The target is 5-formyltetrahydrofolate cyclo-ligase from Candidatus Providencia siddallii: MKVFQKKIIRKFFRSLRRQLSVNEKKYSAQMIVNRILSNKNIINSINIGLFLSFDGEINTVPLINALWKLNKNIFLPCIHPFIPQNLIFLYYDSKTILIKNNYCINEPKFNIYKIFSIENLDVIIVPLVAFDNQRNRLGMGGGFYDKILENWEQKKFYPIGIAYDCQKIEDLCIDNWDVQLPEIITPQKIW

The starting binder is a 63-residue helical miniprotein: VEEAIEIFQEFLKALRSKEDPNVEELEELFKKYMKKFGDDFKDFLRDIFKDFTEEDDKEEKKK

Predicted structure:
Amino acid sequence: MKVFQKKIIRKFFRSLRRQLSVNEKKYSAQMIVNRILSNKNIINSINIGLFLSFDGEINTVPLINALWKLNKNIFLPCIHPFIPQNLIFLYYDSKTILIKNNYCINEPKFNIYKIFSIENLDVIIVPLVAFDNQRNRLGMGGGFYDKILENWEQKKFYPIGIAYDCQKIEDLCIDNWDVQLPEIITPQKIW
Amino acid sequence: VEEAIEIFQEFLKALRSKEDPNVEELEELFKKYMKKFGDDFKDFLRDIFKDFTEEDDKEEKKK
Repeated sequence: MKVFQKKIIRKFFRSLRRQLSVNEKKYSAQMIVNRILSNKNIINSINIGLFLSFDGEINTVPLINALWKLNKNIFLPCIHPFIPQNLIFLYYDSKTILIKNNYCINEPKFNIYKIFSIENLDVIIVPLVAFDNQRNRLGMGGGFYDKILENWEQKKFYPIGIAYDCQKIEDLCIDNWDVQLPEIITPQKIW
Repeated sequence: VEEAIEIFQEFLKALRSKEDPNVEELEELFKKYMKKFGDDFKDFLRDIFKDFTEEDDKEEKKK
């Protein structure tokens, strides 16, 4: 039942954000930039894990460009070539070659010399499909970020979720492995 | 958008209140809430119900 409910919730919110207008998507991307740049955890950070938007997620390119102007280092996730369901982070700059993985998501081309240890990231910006009043997060179902976020309170990085305001639901059905985020930022509010 | 989210949350509450529903109970629930959703979301409900029934069929066939 929980697996089926999560599938329903994912399908609903993915459909809902696909219906957002071009103007609302552009406004939301800019509002996320404004809120992230004023965030204490970002101001004090140097090494930031981010993501490239997929499947109607808030566009992160404006945020990446803004953080580069502030001399922050940006790292993007790449599926581990040998360990299933694991992500590694690779340094991302204007020269980085992007390729599509098996999920049709753009990722940096694997390069062992660009790997950056997650333990050294100051902040990780986390994608999500839905979140609730307690900041429980529902992702795409692959478990990639859930593994990274396990016991995040005992790790150096500070995780911040970003989403559209419409991706909020009152209560998610959570499992033992689901992770509660310390902070979620939408265009209209910091949660 | 907010109305669609409210209707969806009512649907989820109704779904959660049914423990181990059979296919007929699920079909009645989906039909009830298809009437409340606008045309934009009817295809979503139709796809969800189809996915649920197909997963049950696959599990039975594996046995």

The site spans the target's N-terminal helix and the stretch from D165 to D175. Nothing here is measured: structures and binding effects alike are computational predictions. Each variant is built on the best design so far, called the template, and compared with it.

## Positions 4, 12 and 44

How do A4G, L12I and F44V alter recognition of the target? Predicted recognition is about unchanged. Binder I12 touches target I9 as leucine did, while the smaller V44 trades target K11 and F12 for S15. The starting design remains the template.

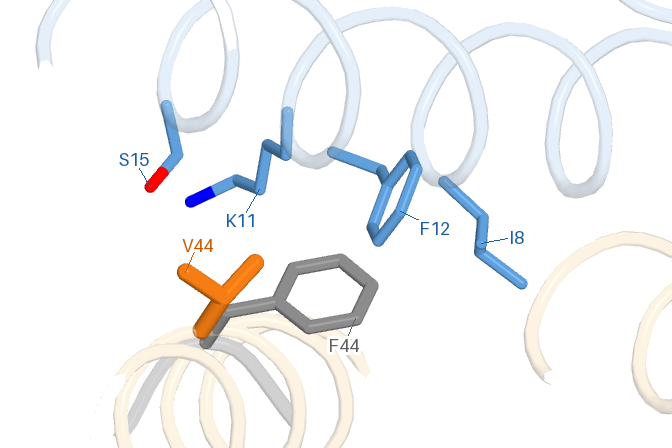
F44V near target I8, K11, F12 and S15, with the old side chain gray, the new one orange and target residues blue. Each close-up shows one of several predicted models, with close polar atoms joined by dashes; the text follows the consensus of the predictions, so the two can differ.

## Positions 4, 15, 48 and 52

Should A4E, L15I, I48V and F52L be a priority? Not particularly; predicted binding holds steady, and the template stays. On binder helix 3, V48 loses target F4 and I8, while L52 leaves F4 for K7, I8 and K11. Losses and gains may cancel.

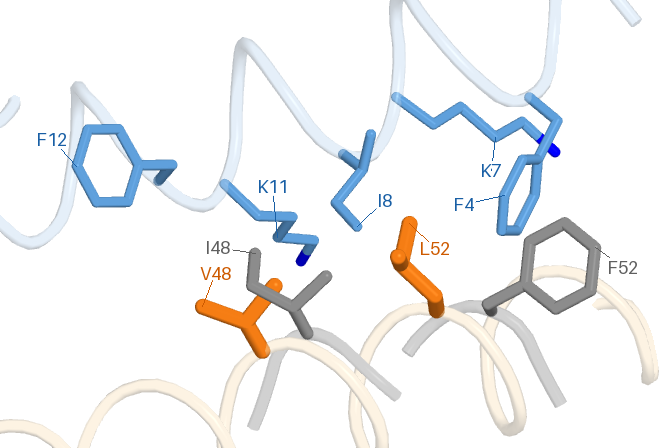
F52L and I48V near target F4, K7, I8, K11 and F12, with the old binder overlaid on the new pose.

## Positions 9, 11 and 44

How is binding affected by Q9M, F11L and F44W? Very negatively, the prediction says, with no reliable pose. Methionine lacks the polar group that suits binder Q9 to hydrogen bonding with the target E170 backbone, and tryptophan may crowd target K11 and F12. No single mutation can be blamed.

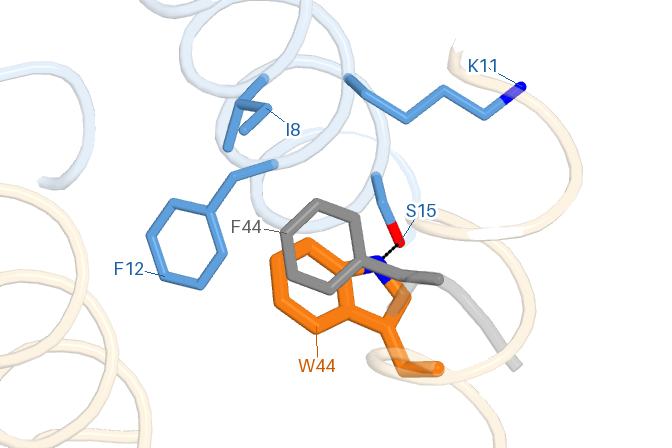
F44W near target I8, K11, F12 and S15.

## Positions 12, 45 and 52

L12M, L45M and F52S: good idea or bad? Good; predicted affinity rises, and this variant becomes the template. The flexible M12 in binder helix 1 keeps target I9 and adds Q5, while M45 and S52 make no lasting contact. The pose shifts, bringing binder L26 against target F4 and binder R16 against C173. The credit belongs to the set.

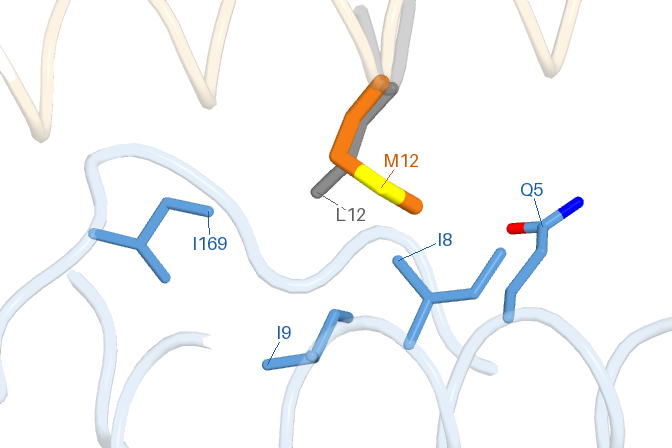
L12M near target Q5, I8, I9 and I169.

## Positions 37 and 59

Does the variant with F37Y and E59L bind more or less avidly? Less avidly, by prediction, and its pose is uncertain. Binder F37, in a loop, rested on target F12, where a hydroxyl may be unwelcome. Leucine also cannot keep binder E59's salt bridge to target R14.

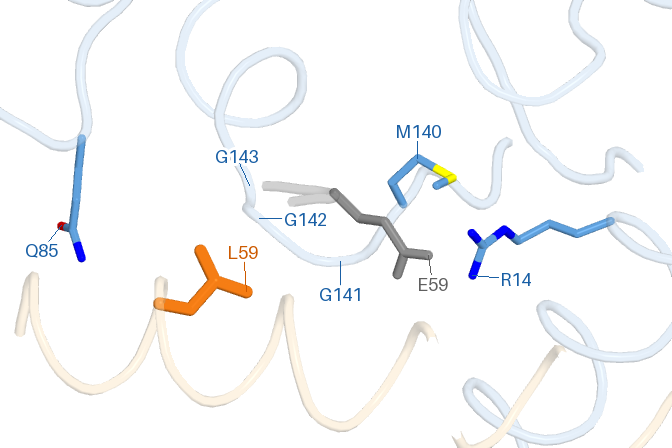
E59L overlaid on the earlier pose, near target R14, Q85, M140 and G141 to G143.

## Positions 13, 18 and 51

Do K13R, K18N and D51E make a stronger or weaker candidate? Weaker, the prediction suggests. Binder R13 gains a salt bridge to target E170, but E51 loses the one aspartate made with target K7. N18 stays off the interface. The contacts alone don't explain the net loss.

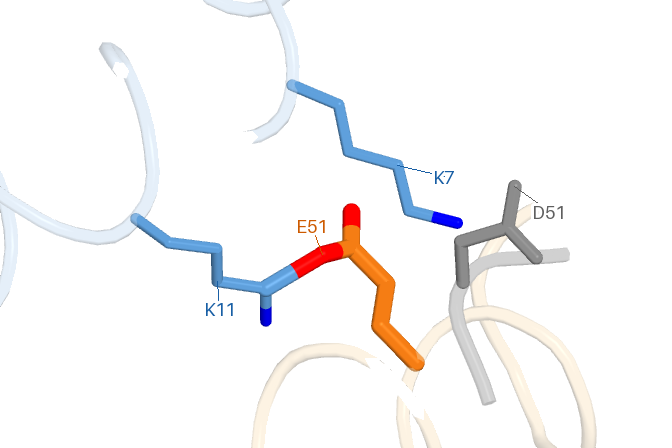
D51E near target K7 and K11, with the old binder overlaid on the new pose.

## Position 62

How does K62Q alter recognition? In the model, it hardly does. Near the binder's C-terminus, lysine lay against target F54 and I105; glutamine lets go and the pose shifts. Those contacts seem dispensable, and the template is retained.

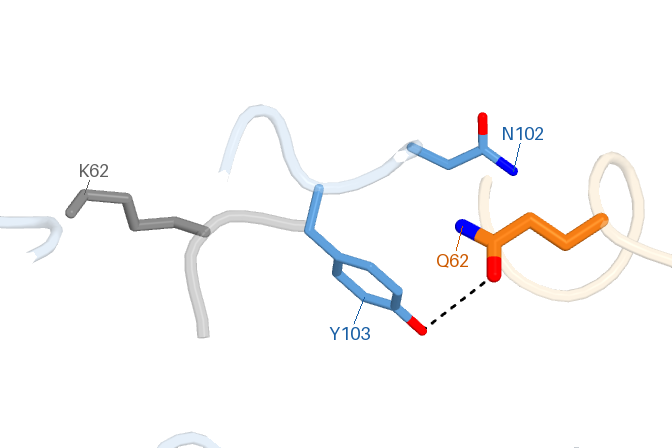
K62Q near target N102 and Y103, with the old binder overlaid on the new pose.

## Positions 8, 19, 44 and 57

Should F8W, E19D, F44H and D57P be prioritized? No; predicted binding falls sharply, leaving no dependable pose. Binder F8 nestled among target I8, I9, F12, F13 and I169, where tryptophan may not fit. Alternatively, H44 may be too polar beside target I8, or P57 may disrupt helix 3.

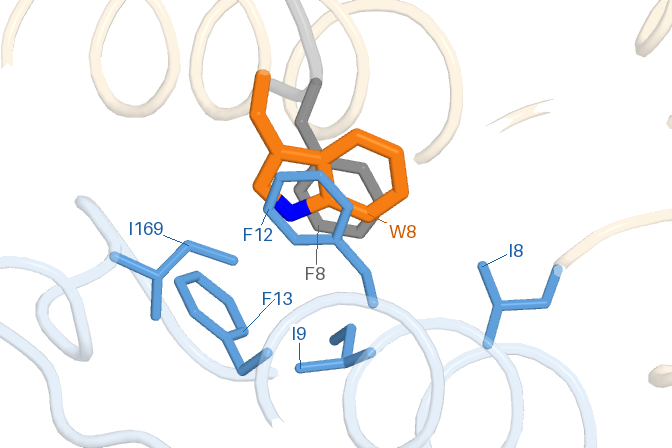
F8W among target I8, I9, F12, F13 and I169.

## Positions 8, 12 and 57

What happens to binding with F8M, M12R and D57N? It is predicted to suffer badly, and no pose is trustworthy. Binder M8 gives up the ring that filled the hydrophobic patch, and R12 puts a charge where methionine met target I9. Either could be costly; binder D57 only grazed target Y103.

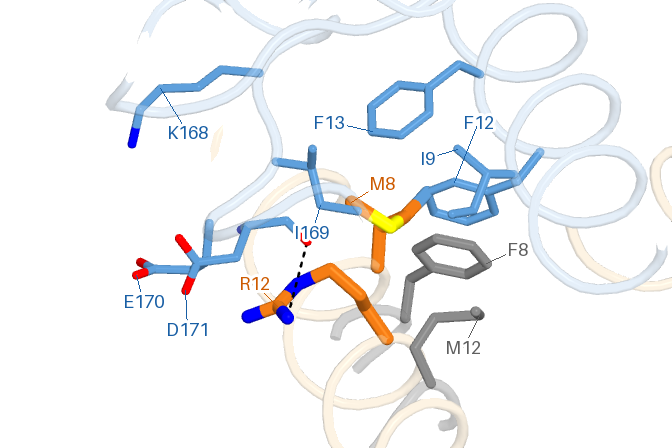
F8M and M12R near target I9, F12, F13 and K168 to D171.

## Position 26

Is L26P a good idea for binding? A very bad one, computationally, with no settled pose. The binder's leucine lay against target F4 from helix 2. Proline has less reach and lacks a backbone NH, so it probably harms both that contact and the helix.

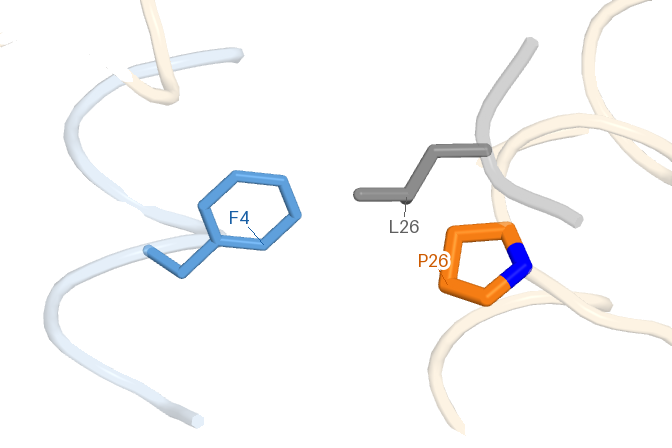
L26P beside target F4.

## Positions 5 and 57

With I5K and D57V, is binding more or less avid? About equally avid in the model, so neither is kept. Binder K5 still lies along target F12 and L16, trades C166 for F13, and hydrogen bonds to the K168 backbone. Lysine's long hydrocarbon stem apparently stands in for isoleucine. V57 remains peripheral.

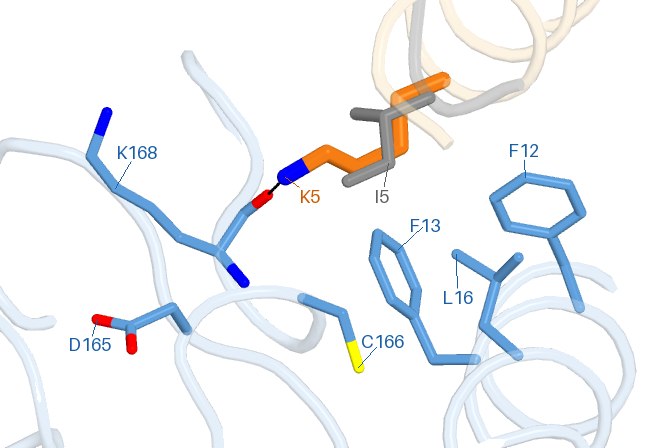
I5K near target F12, F13, L16, D165, C166 and K168.

## Positions 15 and 53

Would L15V with T53L be a stronger or weaker candidate? Stronger, by prediction, and it becomes the template. Binder L15 only brushed the target, but in the shifted pose V15 meets target F4 and Q5. L53 also reaches F4, where threonine had no stable contact. Surrounding that ring with hydrophobic side chains plausibly helps, as may a new salt bridge from binder K13 to target E170.

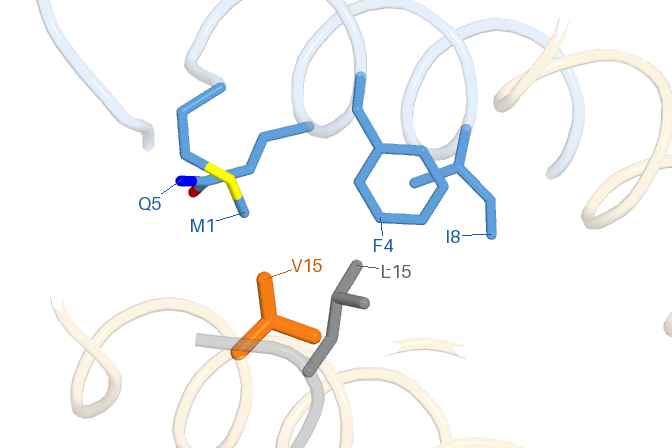
L15V near target M1, F4, Q5 and I8.

## Position 62 again

Does K62N change how the binder recognizes the target? Predicted recognition stays about the same. Asparagine drops the lysine's contact with target F54, again suggesting that this tail residue contributes little. The template stands.

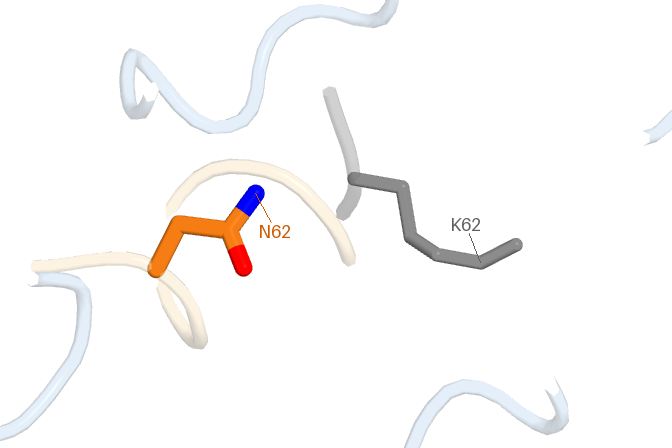
K62N, with the old binder overlaid on the new pose and no target residue near enough to draw.

## Position 9

Does Q9N deserve priority? Not especially; computed binding is level, so glutamine stays. The binder's shorter amide still touches target I169 and E170 and hydrogen bonds to the E170 backbone, so either length seems to serve.

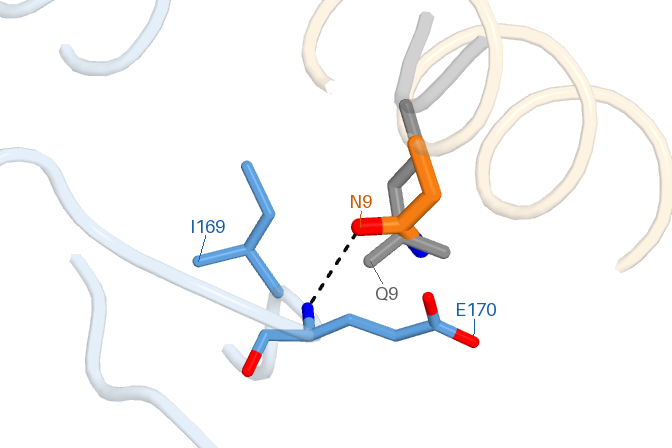
Q9N beside target I169 and E170.

## Positions 26, 59, 60 and 62

How do L26H, E59M, E60V and K62E affect binding? Predicted binding drops steeply. Binder H26 keeps target F4 and adds M1, while M59 gains target K7, and V60 and E62 sit clear. A polar ring against F4 is one suspect, but the contacts don't settle it.

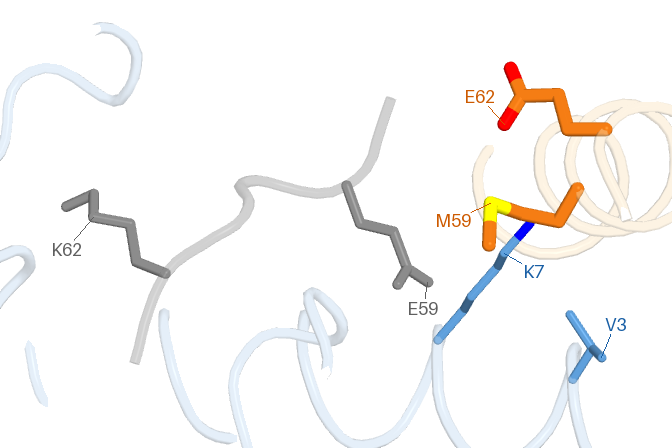
K62E and E59M with target V3 and K7, the old binder overlaid on the new pose.

## Position 41

F41A: good or bad for binding? Good; modelled affinity rises, making this the template. The binder's phenylalanine in helix 3 touched target L16, and alanine touches nothing. Yet binder I5 gains target F13 and I169, and binder Q9 gains a hydrogen bond to the target D171 backbone. Removing bulk may let helix 1 seat better.

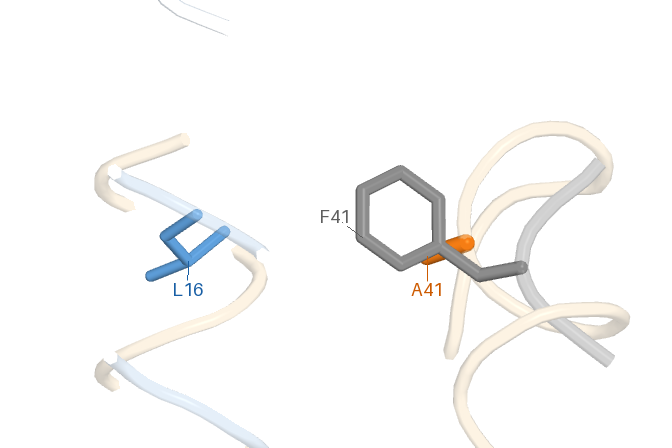
F41A near target L16.

## Positions 4, 5, 51 and 56

Does the variant with A4L, I5K, D51E and D56A bind more or less avidly? More avidly, the model predicts, and all four are kept. Binder L4 packs against target F12, which alanine only skimmed, and K5 hydrogen bonds to the target C166 and K168 backbones. E51 adds a salt bridge to target K11, while A56 tucks against target M1, V3, F4 and K7. I5K and D51E appeared earlier in variants that brought no gain, so context may matter.

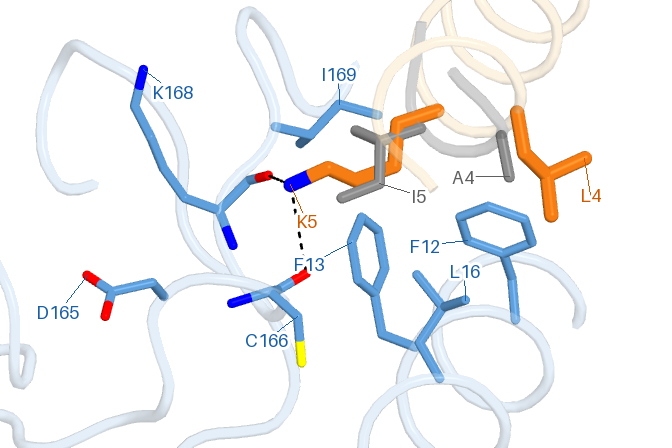
I5K and A4L near target F12, F13, L16, D165, C166, K168 and I169.

## The resulting design

That variant is the best overall, with a confident pose and far better predicted binding than the start: VEELKEIFQEFMKAVRSKEDPNVEELEELFKKYMKKFGDDAKDFMRDIFKESLEEADKEEKKK

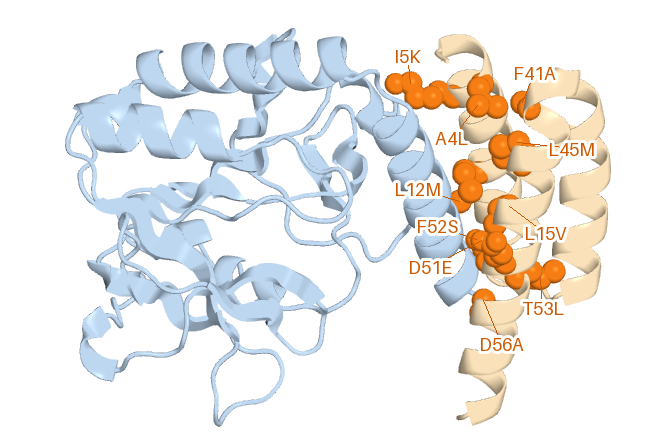
The final complex, with the target pale blue, the binder pale orange and side chains that differ from the start as orange spheres.

## What this target wants

The predictions favor hydrophobic cover for the target's N-terminal helix. Binder F8 sits among target I8, I9, F12 and I169, flanked by L4 and M12. Binder F44, M45 and I48 also meet target F12, while F11, L26, F49 and L53 surround target F4. Small side chains suit binder position 41 and, in combination with other mutations, 52 and 56.

Around that core, the models favor polar partners: binder K5 and an amide at 9 for the backbone of the target's C166 to D171 stretch, binder R16 for target D171 and D175, and glutamates at 51, 55 and 59 for target K11 and K7. Binder position 62 appears tolerant.

The clearest thing to avoid is proline at binder position 26. Replacing F8, or introducing R12, H26, W44 or H44, also looks risky, though each was tried only alongside other mutations.